Interviewer: The target is a surface-adhesin protein E-like domain-containing protein from a Betaproteobacteria bacterium: MRLTALGLTWVLLAGASPLTWAADWAAVGLFDQGTFYIDRDSIAREGEARKVWTMLDYRQPQHNSHGKTYRSTRSLQHIQCKTQQVKTLSLSFYSGARGSGDVLSSEGVIQDWQPIPPDSVVAKMARTVCGA

The starting nanobody, numbered sequentially, is: QVQLQESGGGLVQAGGSLRLSCAASGRTFGIFTMAWFRQTPGKEREFVAAIQWLFGMELYADSVKGRLTISRGNAKNTVSLQMNVLKPDDTAVYYCAASSSLSSRGDYYWGQGTQVTVSS

This is the structural model for those sequences.
Amino acid sequence: MRLTALGLTWVLLAGASPLTWAADWAAVGLFDQGTFYIDRDSIAREGEARKVWTMLDYRQPQHNSHGKTYRSTRSLQHIQCKTQQVKTLSLSFYSGARGSGDVLSSEGVIQDWQPIPPDSVVAKMARTVCGA
Amino acid sequence: QVQLQESGGGLVQAGGSLRLSCAASGRTFGIFTMAWFRQTPGKEREFVAAIQWLFGMELYADSVKGRLTISRGNAKNTVSLQMNVLKPDDTAVYYCAASSSLSSRGDYYWGQGTQVTVSS
């Protein structure tokens, strides 16, 4: 009865989200200050849409409005494949390169759906994510 | 067409602080970058700072790093410029700008500008 309630402390380890351990960061392209990555293992279907974790990895330290110096950001992107629109659901700033170190700040993105700019790293992401 | 409305300009003593705001309205679908530029009489408009909405990138001119801070405003399609430790050399008309480019080097729509005056 208590075992069926999953109250065993050992079972909590099996309940840890293994998705946080399995990342496949693939470079999609360059932007002015660094490299844009997607986590190919994070691609999730949501009807005709997709969600994917992305990362900006900066060559040089960056400064943000919270007075922190960061080297990378990770964001959760929501992509409408048929209409070619994108929305950011989550954005986090990291002190280290490649999403490492401390999480300095996290934000929900306020902007609504926007068109994917042609010939951009976001367009390359959308082709990969929507083709998968 | 995008319309941009700046506010918060004024007169301030050297060493003081000022916060500018800008709201974008109209055809904002596809606007990814908002920025601040400034212009003194007889000079070309110079870049101050930019923020990119989709990935949260923030860029600053070297002359303002550590003193001026761009941030997202509380409302959609708004940005602020927090200006600290102001110097007489910061006196200028400050323009809000918006772009459909993901980079700060794209073409911009321009606001009317707000005067900032820093007195000794």

Designer: All structures and binding effects here are computed rather than measured, so they may be mistaken.

Interviewer: How would binding shift if the nanobody took on F29E/F32G?

Designer: It would likely weaken sharply. In the baseline, these CDR1 phenylalanines cover the target's Gln114 and Pro115, with Phe29 also reaching Gln85 and Trp113, and Phe32 reaching Pro117. The variant cannot be placed reliably, perhaps because neither glutamate nor glycine replaces that nonpolar surface.

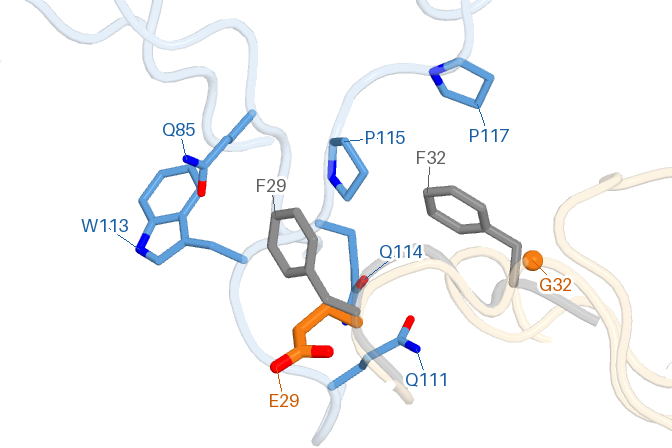
F29E/F32G overlaid on the baseline pose near target Trp113, Gln114 and Pro115, with old side chains gray, new ones orange and target residues blue. The close-ups each come from a single predicted structure, whose polar contacts are dashed; some don't hold up in repeat predictions, and the text doesn't count them.

Interviewer: Can W53L be regarded as beneficial for engaging the target?

Designer: Yes, the predicted gain is large, and it becomes the baseline. In CDR2, Trp53 only grazes the target's Gln111, and leucine grazes Gln111 and Thr88. The binder's Glu58 even loses a hydrogen bond to target Ser65, so the contacts don't explain the gain.

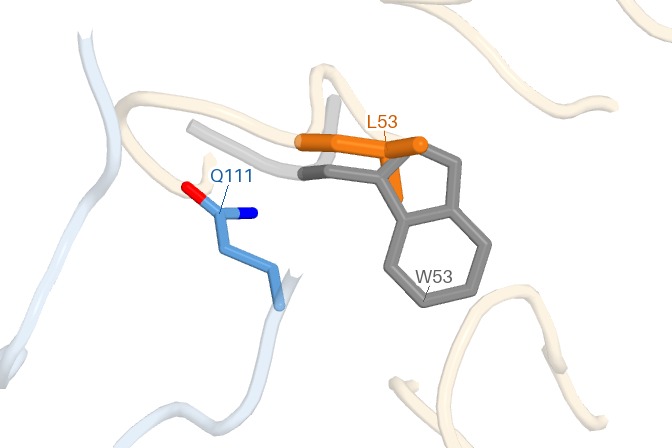
W53L beside target Gln111.

Interviewer: Is binding preserved in the F32L/F55Q variant?

Designer: No, it is predicted to fall steeply, with no dependable pose. Phe55 in CDR2 normally nestles against the target's Phe36, Leu56, Gln77 and Val122. Glutamine probably suits that largely hydrophobic patch poorly, though losing the Phe32 ring could matter too.

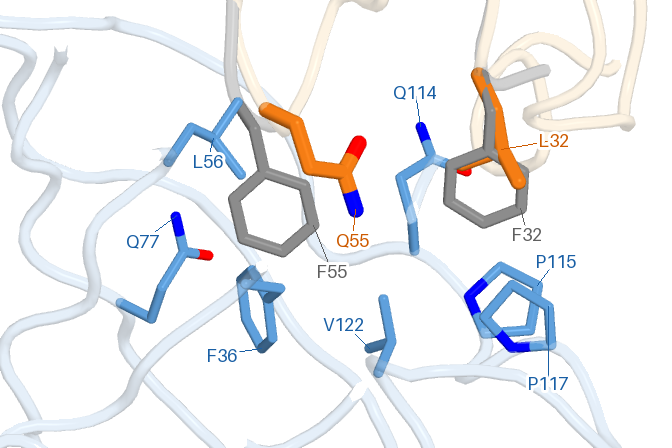
F32L/F55Q overlaid on the baseline pose, with target Phe36, Leu56, Pro115 and Val122.

Interviewer: What would T28R do to binding?

Designer: It would probably weaken it greatly. This CDR1 position merely trades a light touch on target Gln114 for one on Pro115, but neighboring Phe29 loses its packing against Gln85, Gln114 and Pro115. The long arginine may unsettle the loop.

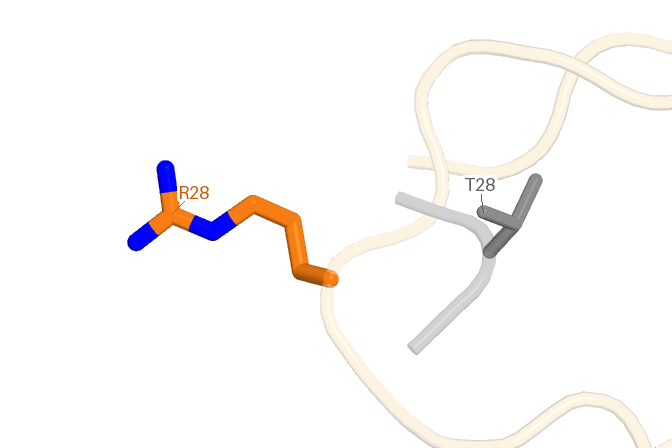
T28R with the baseline binder overlaid on the new pose and no target residue close enough to draw.

Interviewer: Does F29S/M57A help engagement?

Designer: No, it is predicted to be very detrimental. Ser29 only skims the target's Gln114 and Pro115. In CDR2, Met57 lies against the target's Phe31 and Leu56, whereas alanine hardly reaches Phe31 and Tyr58. The salt bridge from binder Arg105 to target Asp32 also goes. Both side chains are probably too short.

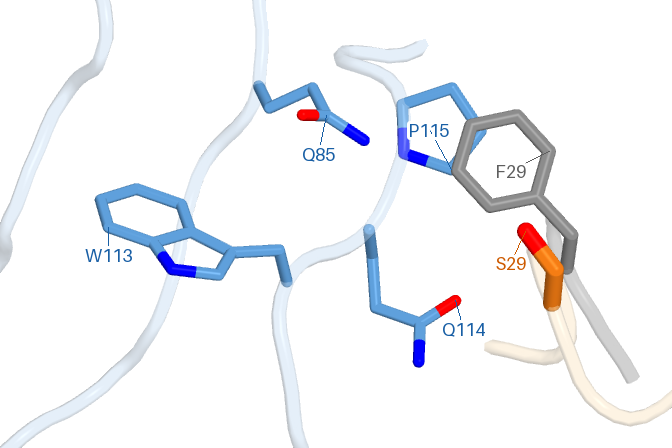
F29S near target Gln85, Trp113, Gln114 and Pro115.

Interviewer: Does binding hold up with F29W/S103E?

Designer: It is predicted to improve, making this the baseline. Trp29 keeps all four of phenylalanine's partners, and binder Thr28 gains a backbone hydrogen bond to target Gln114. In CDR3, Ser103 has no steady partner, and glutamate sits near the like-charged target Asp32. I suspect the broader ring helps, but neither substitution appears alone.

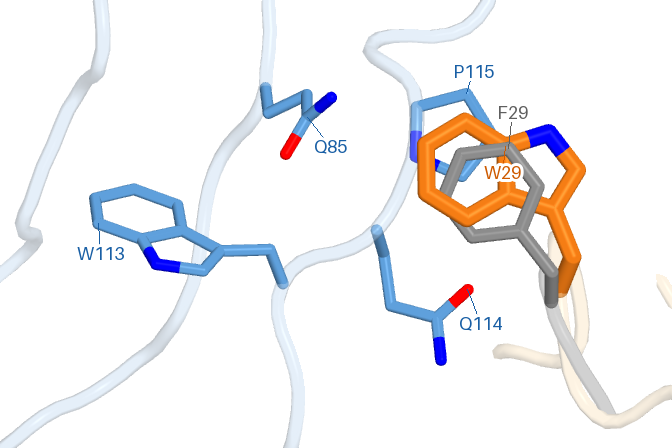
F29W against target Gln85, Trp113, Gln114 and Pro115.

Interviewer: How would binding change with I31N/L54Y?

Designer: It would likely drop sharply, and the pose becomes uncertain. The binder's Ile31 only brushes target Gln114, but Leu54 rests against Val86 and Lys87 while its backbone hydrogen-bonds to Gln77 and Thr88. Tyrosine may be too bulky there, although asparagine could share the blame.

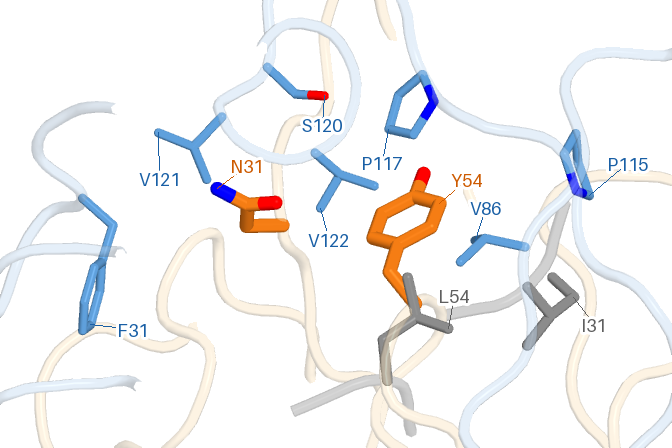
I31N/L54Y with target Phe31, Val86, Pro117 and Val122.

Interviewer: Is F32W beneficial?

Designer: No, the prediction is weaker binding. Tryptophan keeps the target's Gln114 and Pro117, adds Val86 and hydrogen-bonds to the Pro115 backbone. Other contacts form too, but binder Leu54 loses its bond to Gln77, and framework Lys76 leaves Ile110 and Asp112. The bigger ring may nudge the rest of the interface out of place.

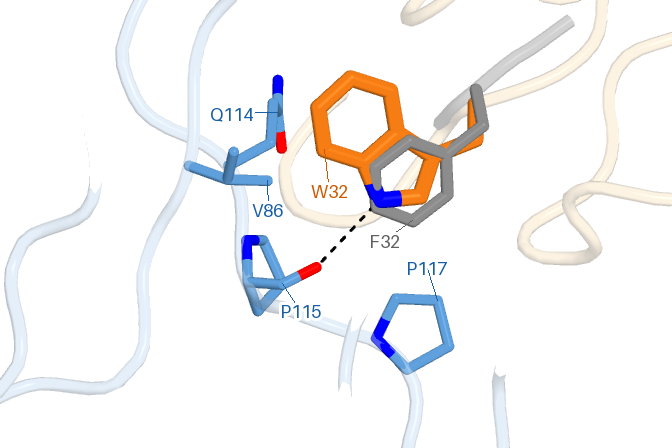
F32W among target Val86, Gln114, Pro115 and Pro117.

Interviewer: Is binding retained with L54E/F55R?

Designer: No, a severe loss is expected, and no convincing pose emerges. Two charges replace side chains lying against the target's Val86, Phe36, Leu56 and Val122. Burying them would probably cost too much in lost hydration.

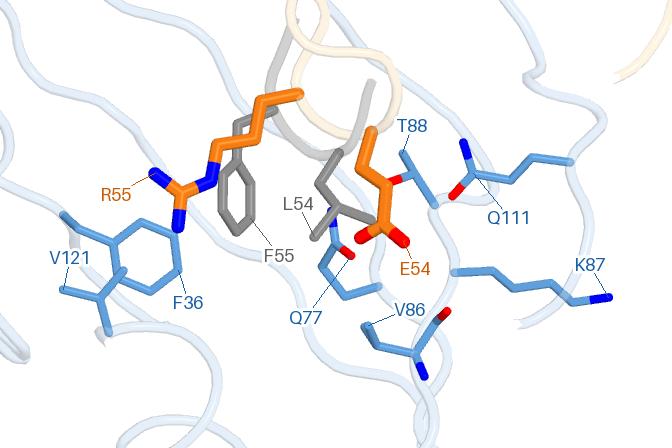
L54E/F55R overlaid on the baseline pose near target Phe36, Gln77, Val86 and Thr88.

Interviewer: Which way would E58N move binding?

Designer: Probably far downward, with no trustworthy placement. Glu58 in CDR2 only lightly touches the target's His63, Asn64, Tyr70 and Phe93. Its charge or length may matter, but such faint contacts don't account for the loss.

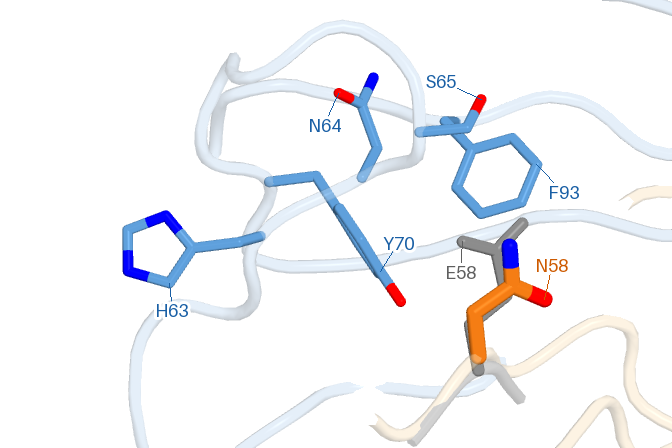
E58N overlaid on the baseline pose near target His63, Asn64, Tyr70 and Phe93.

Interviewer: Would F55L/G56Q benefit engagement?

Designer: No, the predicted harm is large and the pose is unresolved. Leucine is hydrophobic but may underfill the space Phe55 occupies. The binder's Gly56 just grazes target Leu91 and Phe93, and glutamine could crowd them or strain the loop.

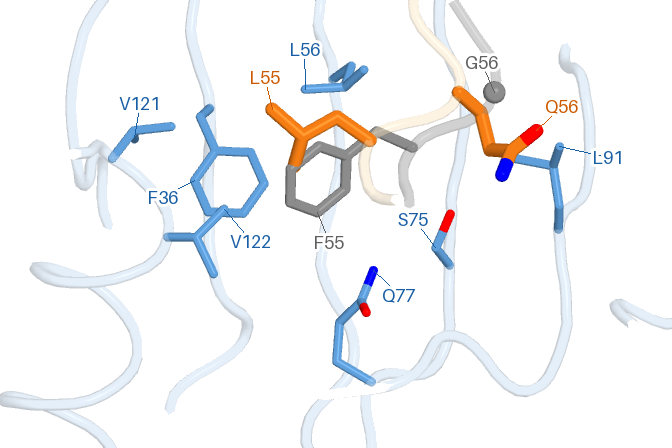
F55L/G56Q with target Phe36, Leu56, Leu91 and Val122.

Interviewer: Does binding survive L59Y/L102F?

Designer: Yes, it is predicted to strengthen, and both carry forward into the baseline. Leu59 in CDR2 has no steady contact, while tyrosine lies against the target's Asp32 and Gln33. In CDR3, Phe102 keeps leucine's partners, Pro117 and Val122, and adds Ser120 and Val121. The extra packing from one or both apparently outweighs losing the Arg105 salt bridge and Leu54's contacts with Gln77 and Lys87.

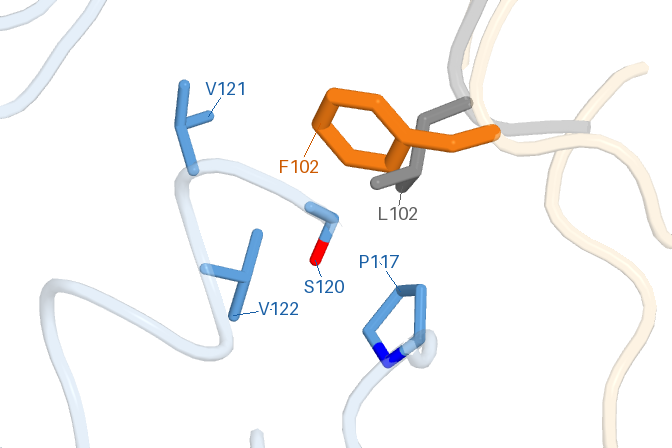
L102F against target Pro117, Ser120, Val121 and Val122.

Interviewer: How would binding respond to F32S/D107S?

Designer: It would likely weaken drastically, leaving no reliable pose. Asp107 in CDR3 has no steady partner, so losing the ring over the target's Pro115 and Pro117 is the more obvious suspect. An indirect role for Asp107 remains possible.

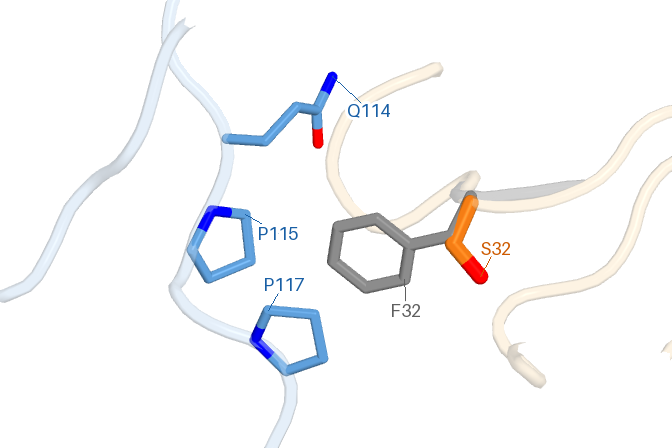
F32S overlaid on the baseline pose near target Gln114, Pro115 and Pro117.

Interviewer: Can F32S/L54I be considered helpful?

Designer: No, it is predicted to be much worse, and the binder shifts. Ser32 hydrogen-bonds to target Gln33, far from the prolines, while Ile54 meets target Phe31 and Leu56 instead of Val86 and Thr88. Binder Trp29 loses Gln85 and Trp113, and Thr28 loses its bond. The new contacts evidently don't compensate.

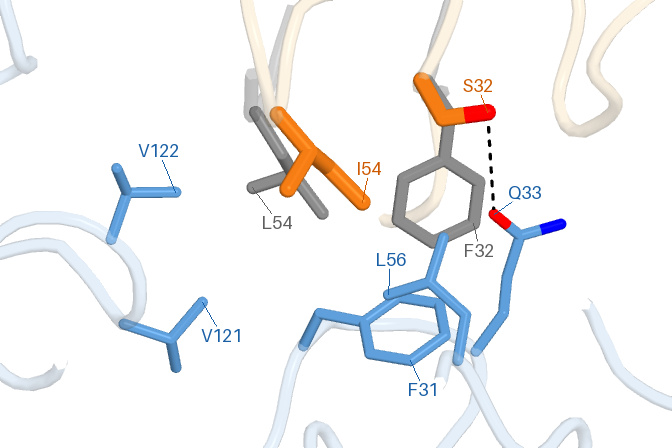
F32S/L54I with the baseline binder overlaid on the new pose, near target Phe31, Gln33 and Leu56.

Interviewer: Is binding maintained with F32S/S104I?

Designer: No, it is predicted to decline. Ser32 only skims the target's Gln114 and Pro117, and position 104 in CDR3 goes from no steady contact to brushing target Asp32. Binder Leu54 gains packing, but Thr28 and Gly30 lose their backbone bonds to Gln114, suggesting that the Phe32 ring helps seat CDR1.

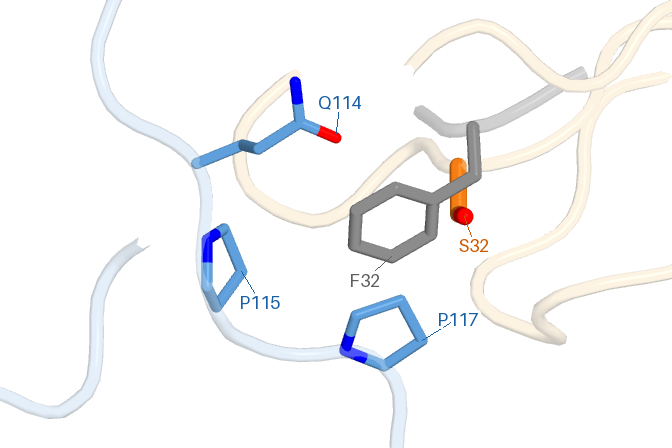
F32S near target Gln114, Pro115 and Pro117.

Interviewer: Which candidate is best overall?

Designer: The one carrying F29W/W53L/L59Y/L102F/S103E, which has a confidently modelled interface and is predicted to bind far better than the start: QVQLQESGGGLVQAGGSLRLSCAASGRTWGIFTMAWFRQTPGKEREFVAAIQLLFGMEYYADSVKGRLTISRGNAKNTVSLQMNVLKPDDTAVYYCAASSSFESRGDYYWGQGTQVTVSS

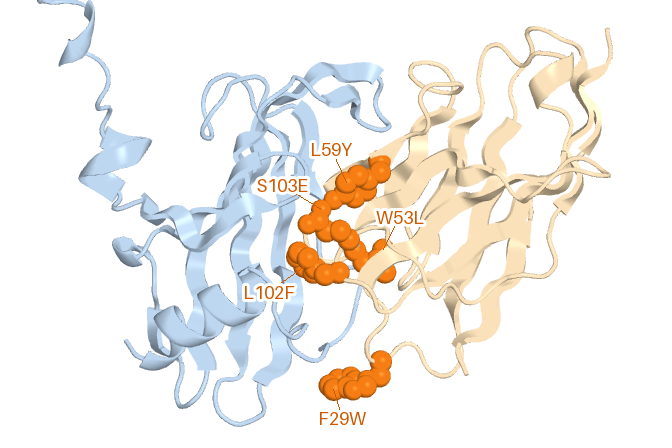
The final complex, with the target pale blue, the binder pale orange and side chains that differ from the start as orange spheres.

Interviewer: What does this target want from a binder?

Designer: The predictions favor well-fitted aromatic and hydrophobic side chains. In CDR1, that means an aromatic at 29 and phenylalanine at 32, covering the target from Trp113 to Pro117, with backbone hydrogen bonds to Gln114. In CDR2, they favor leucine at 53 and 54, Phe55 against the target's Phe36, Leu56 and Val122, and Met57 against its Phe31. Tyr59 and Phe102 extend the packing, though their support comes only as a pair.

They disfavor small or charged replacements at those hydrophobic anchors, arginine at 28 and asparagine in place of Glu58. Bulk must also fit, since tryptophan features in an improvement at 29 but loses to leucine at 53 and phenylalanine at 32.